# Side-chain changes in a nanobody against a cysteine methyltransferase

The target was a cysteine methyltransferase from Planctomycetia.

Target sequence: MSQLPRTDRKASHSEQPASGTLIQDAVTTAVMKLREGEVVSFGDIARKAGHPRAARAAGAILSKSGDSLPWWRVVYANGHLPPCNPSLQAERLMSEGVQLRGFRVLASPQGRFRSSQSKTDS

Starting nanobody, numbered sequentially rather than by an antibody scheme: QVQLVESGGGLVQAGGSLRLSCAASGRTSSLKIMGWFRQAPGKEREFVAAIALSDGNTYYADSVKGRFTISRDNAKNTVYLQMNSLKPEDTAVYYCAAVNMIFIELDDEDDYDYWGQGTQVTVSS

Computed backbone of the complex, before any changes:
């Protein structure tokens, strides 16, 4: 039995190359992990992907993904929706329990915009 | 290749107003976002405002919202920053910035490709 666990090596290596394939895979993985009602920024995705300076690359990947990735869960850091299809994005976010005012996220169940209060005026 | 040239800076008393201009020249048809950053002495450069050139939607830092207005003139390839109710804390060098992409961190200077040389705004008390 010489098959010691090499099982973790590809997950444990910290690689920070300029390769678009490595960044693309990492961004895709980070976005796929976003849950319903979890809203983050492009910079948050870059950090989650292990490439904190790749927010612009993350944005480019999401713009090409179509609905293969939950792109609507990614917004600007201040909560504003990008001027691509903000009506569709807002509709999807509201269906996931996200509070918006116009095209700006105010609060979400999870992620960057999570309220520190338990509930609003219920 | 895009060049950005700011103008309109100067000295103004607190409570006063200034209008900054940023004229873009060169290959401007590919620009998607233009905006303003500022840097006070001894501080990091910070986001002020941005405008999406396709539909005119505007975005502001919280510190300037309600006092500053960014706008554009499509025919002149120029964006403006109208600064009202100026405070001493608004004293800074103001930089125009631009980029060919929409999906960026609007407040991250590293996501902008083109930069002007800056114009000084000084607000006296």
């Amino acid at each position: 039995m010489s098959q010691l666990p090499r099982t973790d090596r590809k997950a444990s290596h910290s690689e920070q190359p300029a390769s678009g394939t490595l960044i693309q895979d990492a961004v895709t993985t980070a976005v796929m992990k976003l849950r319903e009602g979890e809203v983050v920024s492009f910079g948050d995705i870059a950090r989650k992907a292990g490439h904190p300076r790749a927010a612009r690359a993350a944005g480019a990947i999401l713009s090409k993904s179509g609905d293969s990735l939950p792109w609507w869960r990614v917004v600007y850091a201040n909560g504003h929706l990008p001027p691509c299809n903000p009506s569709l994005q807002a509709e999807r976010l509201m269906s996931e329990g996200v509070q918006l005012r116009g095209f700006r996220v105010l609060a979400s169940p999870q992620g960057r915009f999570r309220s520190s209060q338990s509930k609003t005026d219920s | 290749q895009v060049q950005l040239v700011e103008s309109g800076g100067g000295l103004v008393q607190a409570g006063g107003s200034l209008r900054l201009s940023c004229a873009a020249s060169g290959r401007t048809s590919s620009l998607k976002i233009m905006g303003w950053f500022r840097q006070a002495p001894g501080k990091e450069r910070e986001f002020v405002a941005a405008i999406a050139l396709s539909d005119g939607n505007t975005y502001y830092a919280d510190s300037v919202k309600g006092r500053f207005t960014i706008s554009r003139d499509n025919a002149k390839n120029t964006v403006y920053l109208q600064m009202n109710s100026l405070k001493p804390e608004d004293t800074a060098v103001y930089y125009c910035a631009a980029v060919n992409m929409i999906f960026i961190e609007l407040d991250d200077e590293d996501d902008y490709d083109y930069w002007g040389q800056g114009t000084q705004v000084t607000v006296s008390s």

All structures and effects on binding were computed, and none was measured.

## Trial 1: A52→L

Binder A52, in CDR2, rested against target P83. A52→L was predicted to be an improvement and became the incumbent. Leucine kept P83 and reached target Y76, while binder Y59 gained contact with target N78. The longer hydrophobic side chain probably filled space that alanine had left empty.

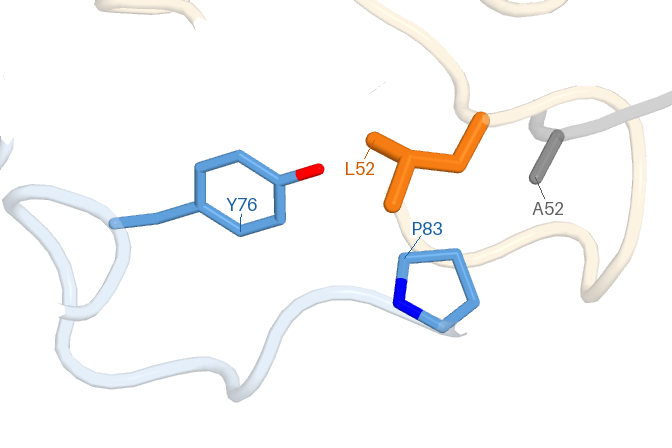
A52→L beside target Y76 and P83, with the old side chain gray, the new one orange and target residues blue. In every panel, a dashed line is a polar contact in that particular model; the text goes by what most predictions agree on, which may be fewer bonds.

## Trial 2: M101→T/I102→V/F103→W

In the binder's CDR3, M101 lay against target R56, and I102 made a backbone hydrogen bond to target Y76 while touching P83 and C84. F103 contacted target F42, G59, S63, P82 and C84. The changes were predicted to make the binder tighter and were carried forward.

W103 exchanged target P82 for L62, V102 kept the backbone bond and P83, and T101 only grazed R56. The larger indole may have filled the pocket better, although no change was isolated.

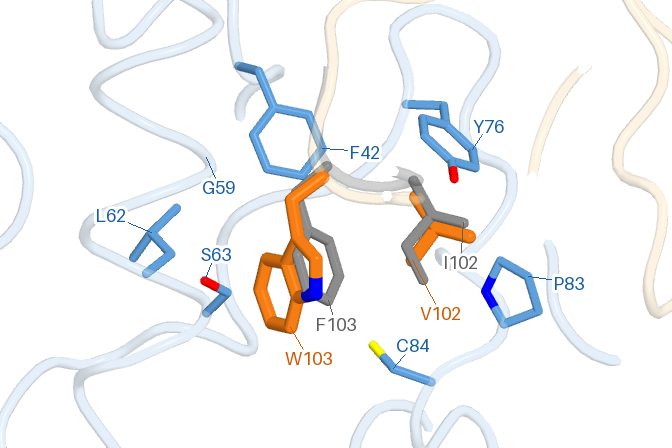
F103→W and I102→V among target F42, G59, L62, S63, Y76, P83 and C84.

## Trial 3: L52→A/S54→M/D113→T

Binder L52 contacted target Y76 and P83, S54 brushed P83, and D113 formed a salt bridge with target R56. Once these changes were introduced, modelled binding weakened, so the incumbent stayed. A52 lost Y76, M54 found no stable partner, and T113 hydrogen-bonded to R56. Reduced packing and the lost charge pair could both have contributed.

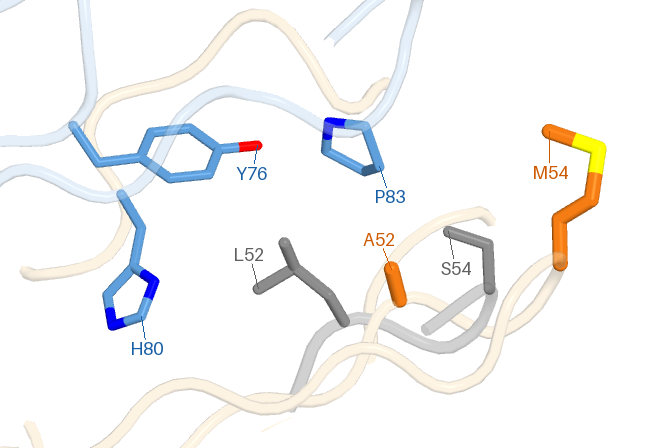
L52→A and S54→M near target Y76, H80 and P83.

## Trial 4: D55→S/N57→Q/W103→R

Binder D55 and N57, in CDR2, lightly touched target P83 and H80, respectively, while W103 occupied the pocket beside target F42. Binding was computed for the combination, which hurt it severely and was discarded.

R103 retained the pocket contacts and hydrogen-bonded to target S63, Q57 settled against H80, and S55 had no steady contact. At target R56, binder T101 gained packing but D111 lost a backbone hydrogen bond. Placing a charge in a largely nonpolar pocket plausibly cost more than the added contacts repaid.

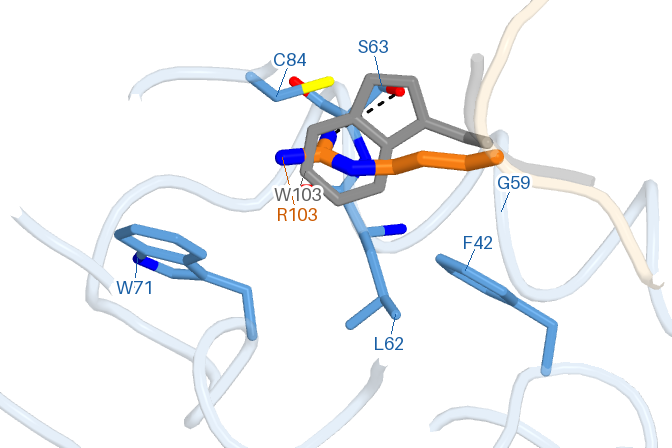
W103→R among target F42, G59, L62, S63, W71 and C84.

## Trial 5: D55→T/I104→F

Both binder residues made only marginal contacts, D55 with target P83 and I104, in CDR3, with target F42, R56 and Y76. The pair was a predicted improvement and became the incumbent.

F104 packed against Y76, whereas T55 had no stable partner. The pose shifted: binder N100 hydrogen-bonded to target R56, T101 leaned on that arginine, and W103 reached target W71. Binder L52 and Y59 lost Y76, and Y59 also lost target N78. The aromatic ring may have seated CDR3 better at some expense to CDR2.

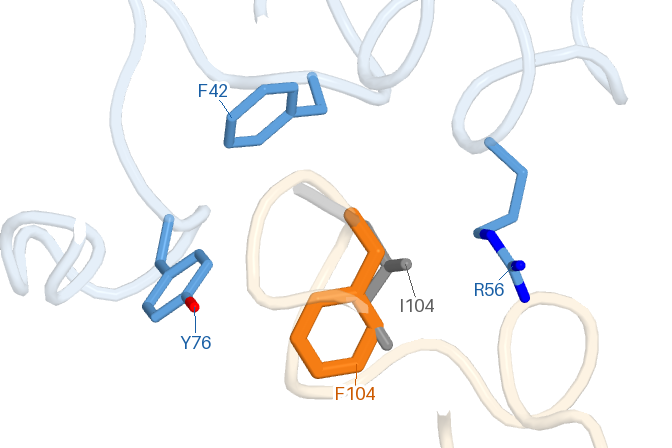
I104→F beside target F42, R56 and Y76.

## Trial 6: L106→P

Binder L106, in CDR3, lay against target Y76. L106→P was expected to make the binder far looser than the incumbent and was dropped. No reliable binding pose emerged. Proline shortens the hydrophobic reach, removes a backbone NH and restricts the loop, any of which could have mattered.

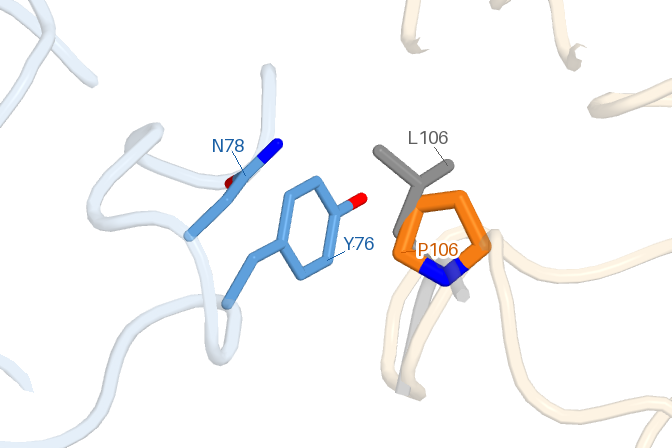
L106→P near target Y76 and N78.

## Trial 7: E105→G/E109→R/D111→E

In CDR3, binder E105 hydrogen-bonded to target S41 and the backbone of F42, G43 and A77. E109 had no steady partner, and D111 met target R56 through packing and a backbone hydrogen bond. With the changes introduced, predicted binding became far weaker, and the incumbent stood.

The variant could not be placed with confidence. Losing the carboxylate at 105, which suits hydroxyl and backbone NH donors, was a plausible but unisolated cause.

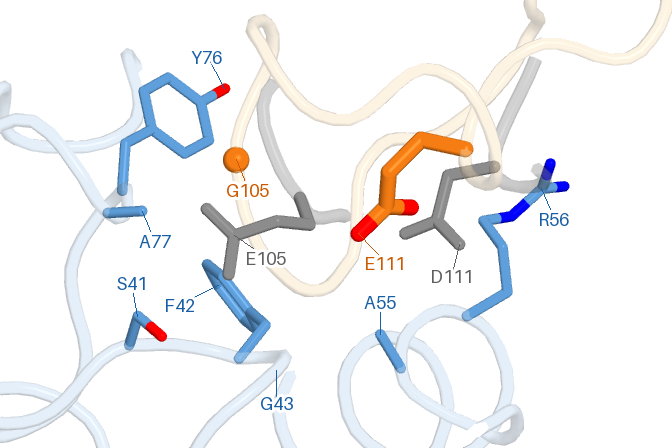
E105→G and D111→E, overlaid on the earlier pose, with target S41, F42, G43, R56 and A77.

## Trial 8: L52→E/F104→R/D110→Y

Binder L52 touched target P83 and F104 touched target Y76, while D110, in CDR3, lacked a consistent contact. When modelled, the combination hurt binding greatly and was rejected. Its pose was too uncertain to interpret, but charges at two hydrophobic contact positions probably suited the target's rings poorly.

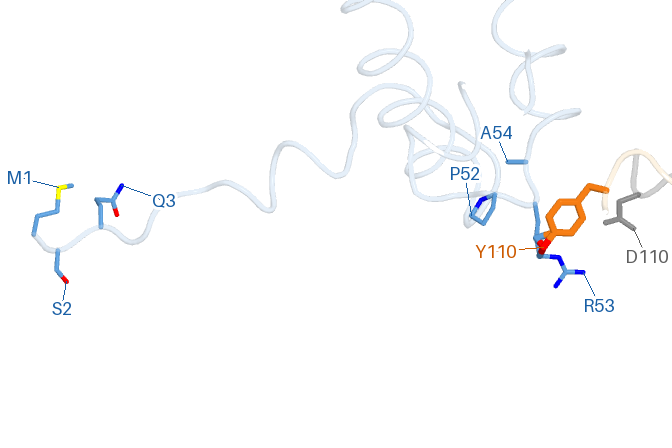
D110→Y with target M1, S2, Q3, P52, R53 and A54.

## Trial 9: V102→E/F104→W/D110→N

Binder V102 made its backbone bond to target Y76 and, in this incumbent, touched P83 and C84. F104 lay on Y76, and D110 had no steady partner. Carrying these changes, the binder was predicted to be greatly impaired, so the incumbent remained. No dependable pose was found. A charge beside P83 or an oversized ring beside Y76 might have been responsible.

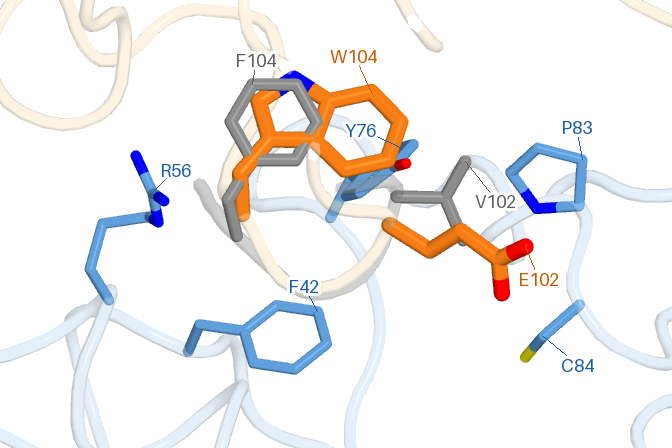
F104→W and V102→E, overlaid on the earlier pose, with target F42, R56, Y76, P83 and C84.

## Trial 10: W103→S/E109→R

Binder W103 contacted target F42, G59, L62, S63, W71 and C84, whereas E109 held no lasting contact. The pair was a large predicted setback and was not kept. The binder's placement became uncertain. Serine would presumably leave the pocket mostly empty, although a contribution from E109→R could not be excluded.

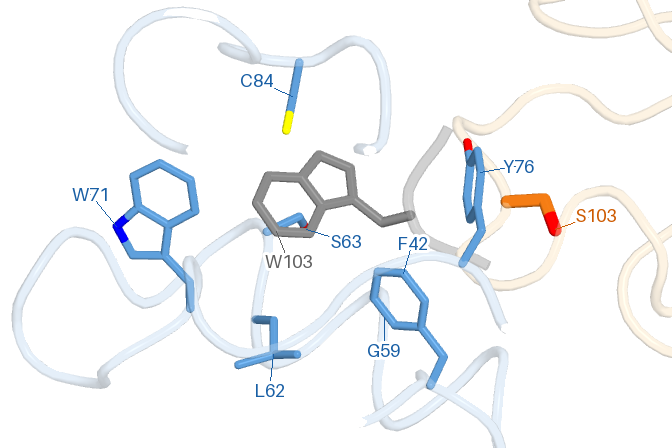
W103→S, overlaid on the earlier pose, with target F42, G59, L62, S63, W71 and C84.

## Trial 11: F104→I

Binder F104 rested on target Y76. Restoring the starting isoleucine was predicted to make the binder far looser, and phenylalanine was retained.

I104 only skimmed target F42, R56 and Y76, and the pose shifted. Binder Y59 regained target Y76 and N78, but the N100 bond to target R56 and the W103 contact with target W71 disappeared. Because T55 remained, this reversal isolated the value of F104, which apparently helped position the surrounding loop.

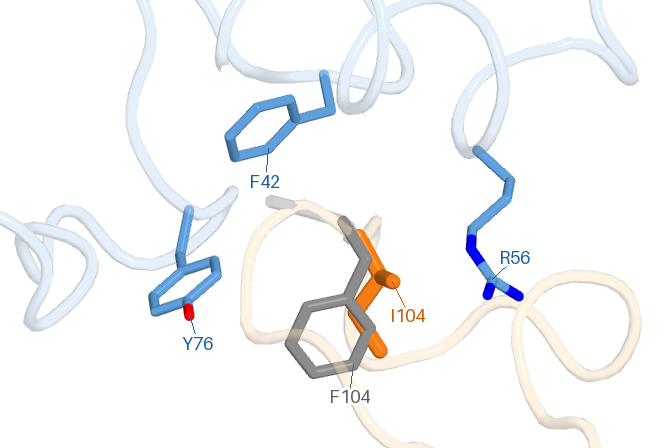
F104→I beside target F42, R56 and Y76.

## Trial 12: Y59→L/D111→E

Binder Y59, in CDR2, touched target H80, and D111 engaged target R56. Binding was computed for the pair, which neither helped nor hurt appreciably, leaving the incumbent in place.

L59 kept H80 and added target P83, while E111 added target A55 and a hydrogen bond to the R56 backbone. Binder N57 and Y60 also gained hydrogen bonds, although W103 lost target C84. The contacts did not explain why these additions brought no net benefit.

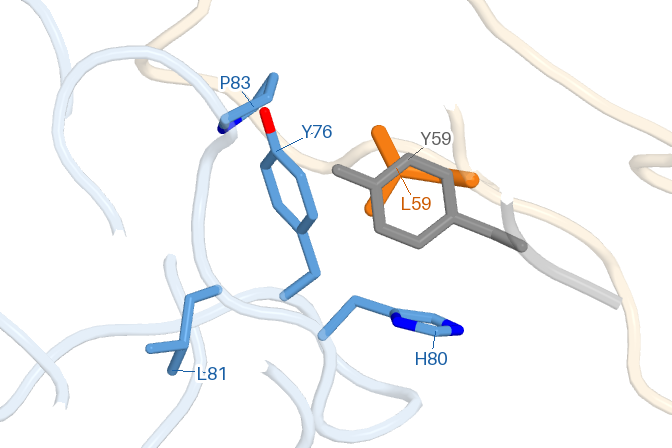
Y59→L near target Y76, H80, L81 and P83.

## Trial 13: V102→N

Binder V102 sat against target P83 and C84, with its backbone bonded to Y76. Once V102→N was introduced, modelled binding became far weaker, and valine stayed. Asparagine kept Y76 and P83 and added a hydrogen bond to the P83 backbone, but lost C84. That bond probably failed to repay the cost of stripping water from an amide at a site suited to nonpolar side chains.

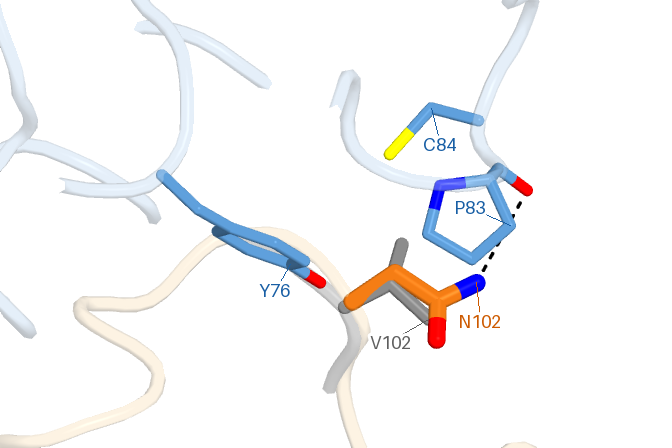
V102→N beside target Y76, P83 and C84.

## Trial 14: Y59→T/N100→V/D107→E

Binder Y59 contacted target H80, while in CDR3 N100 hydrogen-bonded to target R56 and D107 grazed target A77. Carrying all three changes, the binder was severely impaired in predicted binding and was set aside.

In a shifted pose, T59 kept H80, V100 scarcely reached R56, and E107 packed against and hydrogen-bonded to target N78. The lost R56 bond may have mattered, but the changes could not be separated.

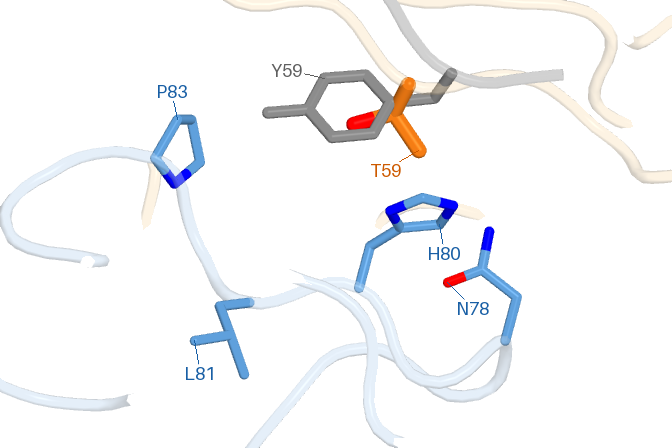
Y59→T near target N78, H80, L81 and P83.

## Trial 15: W103→T/E105→H

Binder W103 filled the pocket beside target F42, and E105 bonded to target S41 and the backbone of F42, G43 and A77. The pair was predicted to be a major setback and was discarded. No trustworthy pose resulted. Threonine was probably too small for the pocket, and histidine a poor substitute for the carboxylate.

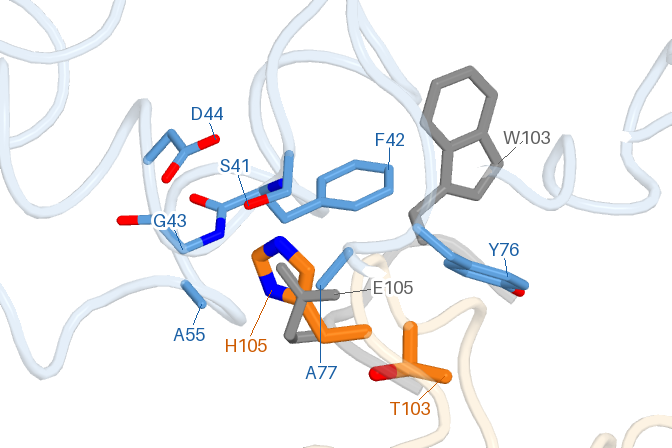
E105→H and W103→T, overlaid on the earlier pose, with target S41, F42, G43, Y76 and A77.

## The best design and what the predictions favored

The best design came from trial 5 and carried A52→L/D55→T/M101→T/I102→V/F103→W/I104→F. It was predicted to bind far better than the start, with a confidently modelled interface.

Final sequence: QVQLVESGGGLVQAGGSLRLSCAASGRTSSLKIMGWFRQAPGKEREFVAAILLSTGNTYYADSVKGRFTISRDNAKNTVYLQMNSLKPEDTAVYYCAAVNTVWFELDDEDDYDYWGQGTQVTVSS

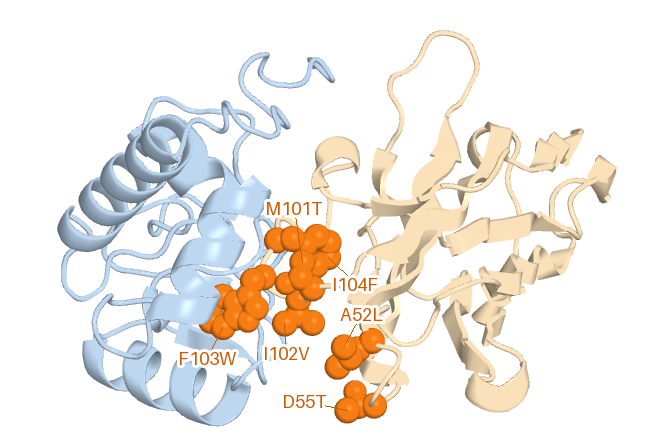
The final complex, with the target pale blue, the binder pale orange and side chains that differ from the start as orange spheres.

The predictions favored an interface carried by the binder's CDR3: a compact nonpolar residue at 102 against target P83 and C84, a large aromatic at 103 in the pocket lined by target F42, L62 and W71, and phenylalanine at 104 and leucine at 106 against target Y76. In CDR2, leucine was preferred to alanine at 52.

The favored design also kept binder E105 bonded to target S41 and nearby backbone, and binder N100, D111 and D113 around target R56. Support for these residues, as for W103, came only from combined changes. The salt bridge between binder framework D62 and target R104 went untested.

The predictions disfavored asparagine at 102, isoleucine at 104 and proline at 106, along with combinations that charged the hydrophobic positions, shrank 103 or replaced E105. Extra hydrogen bonds did not reliably improve predicted binding, particularly when a polar side chain displaced a hydrophobic one.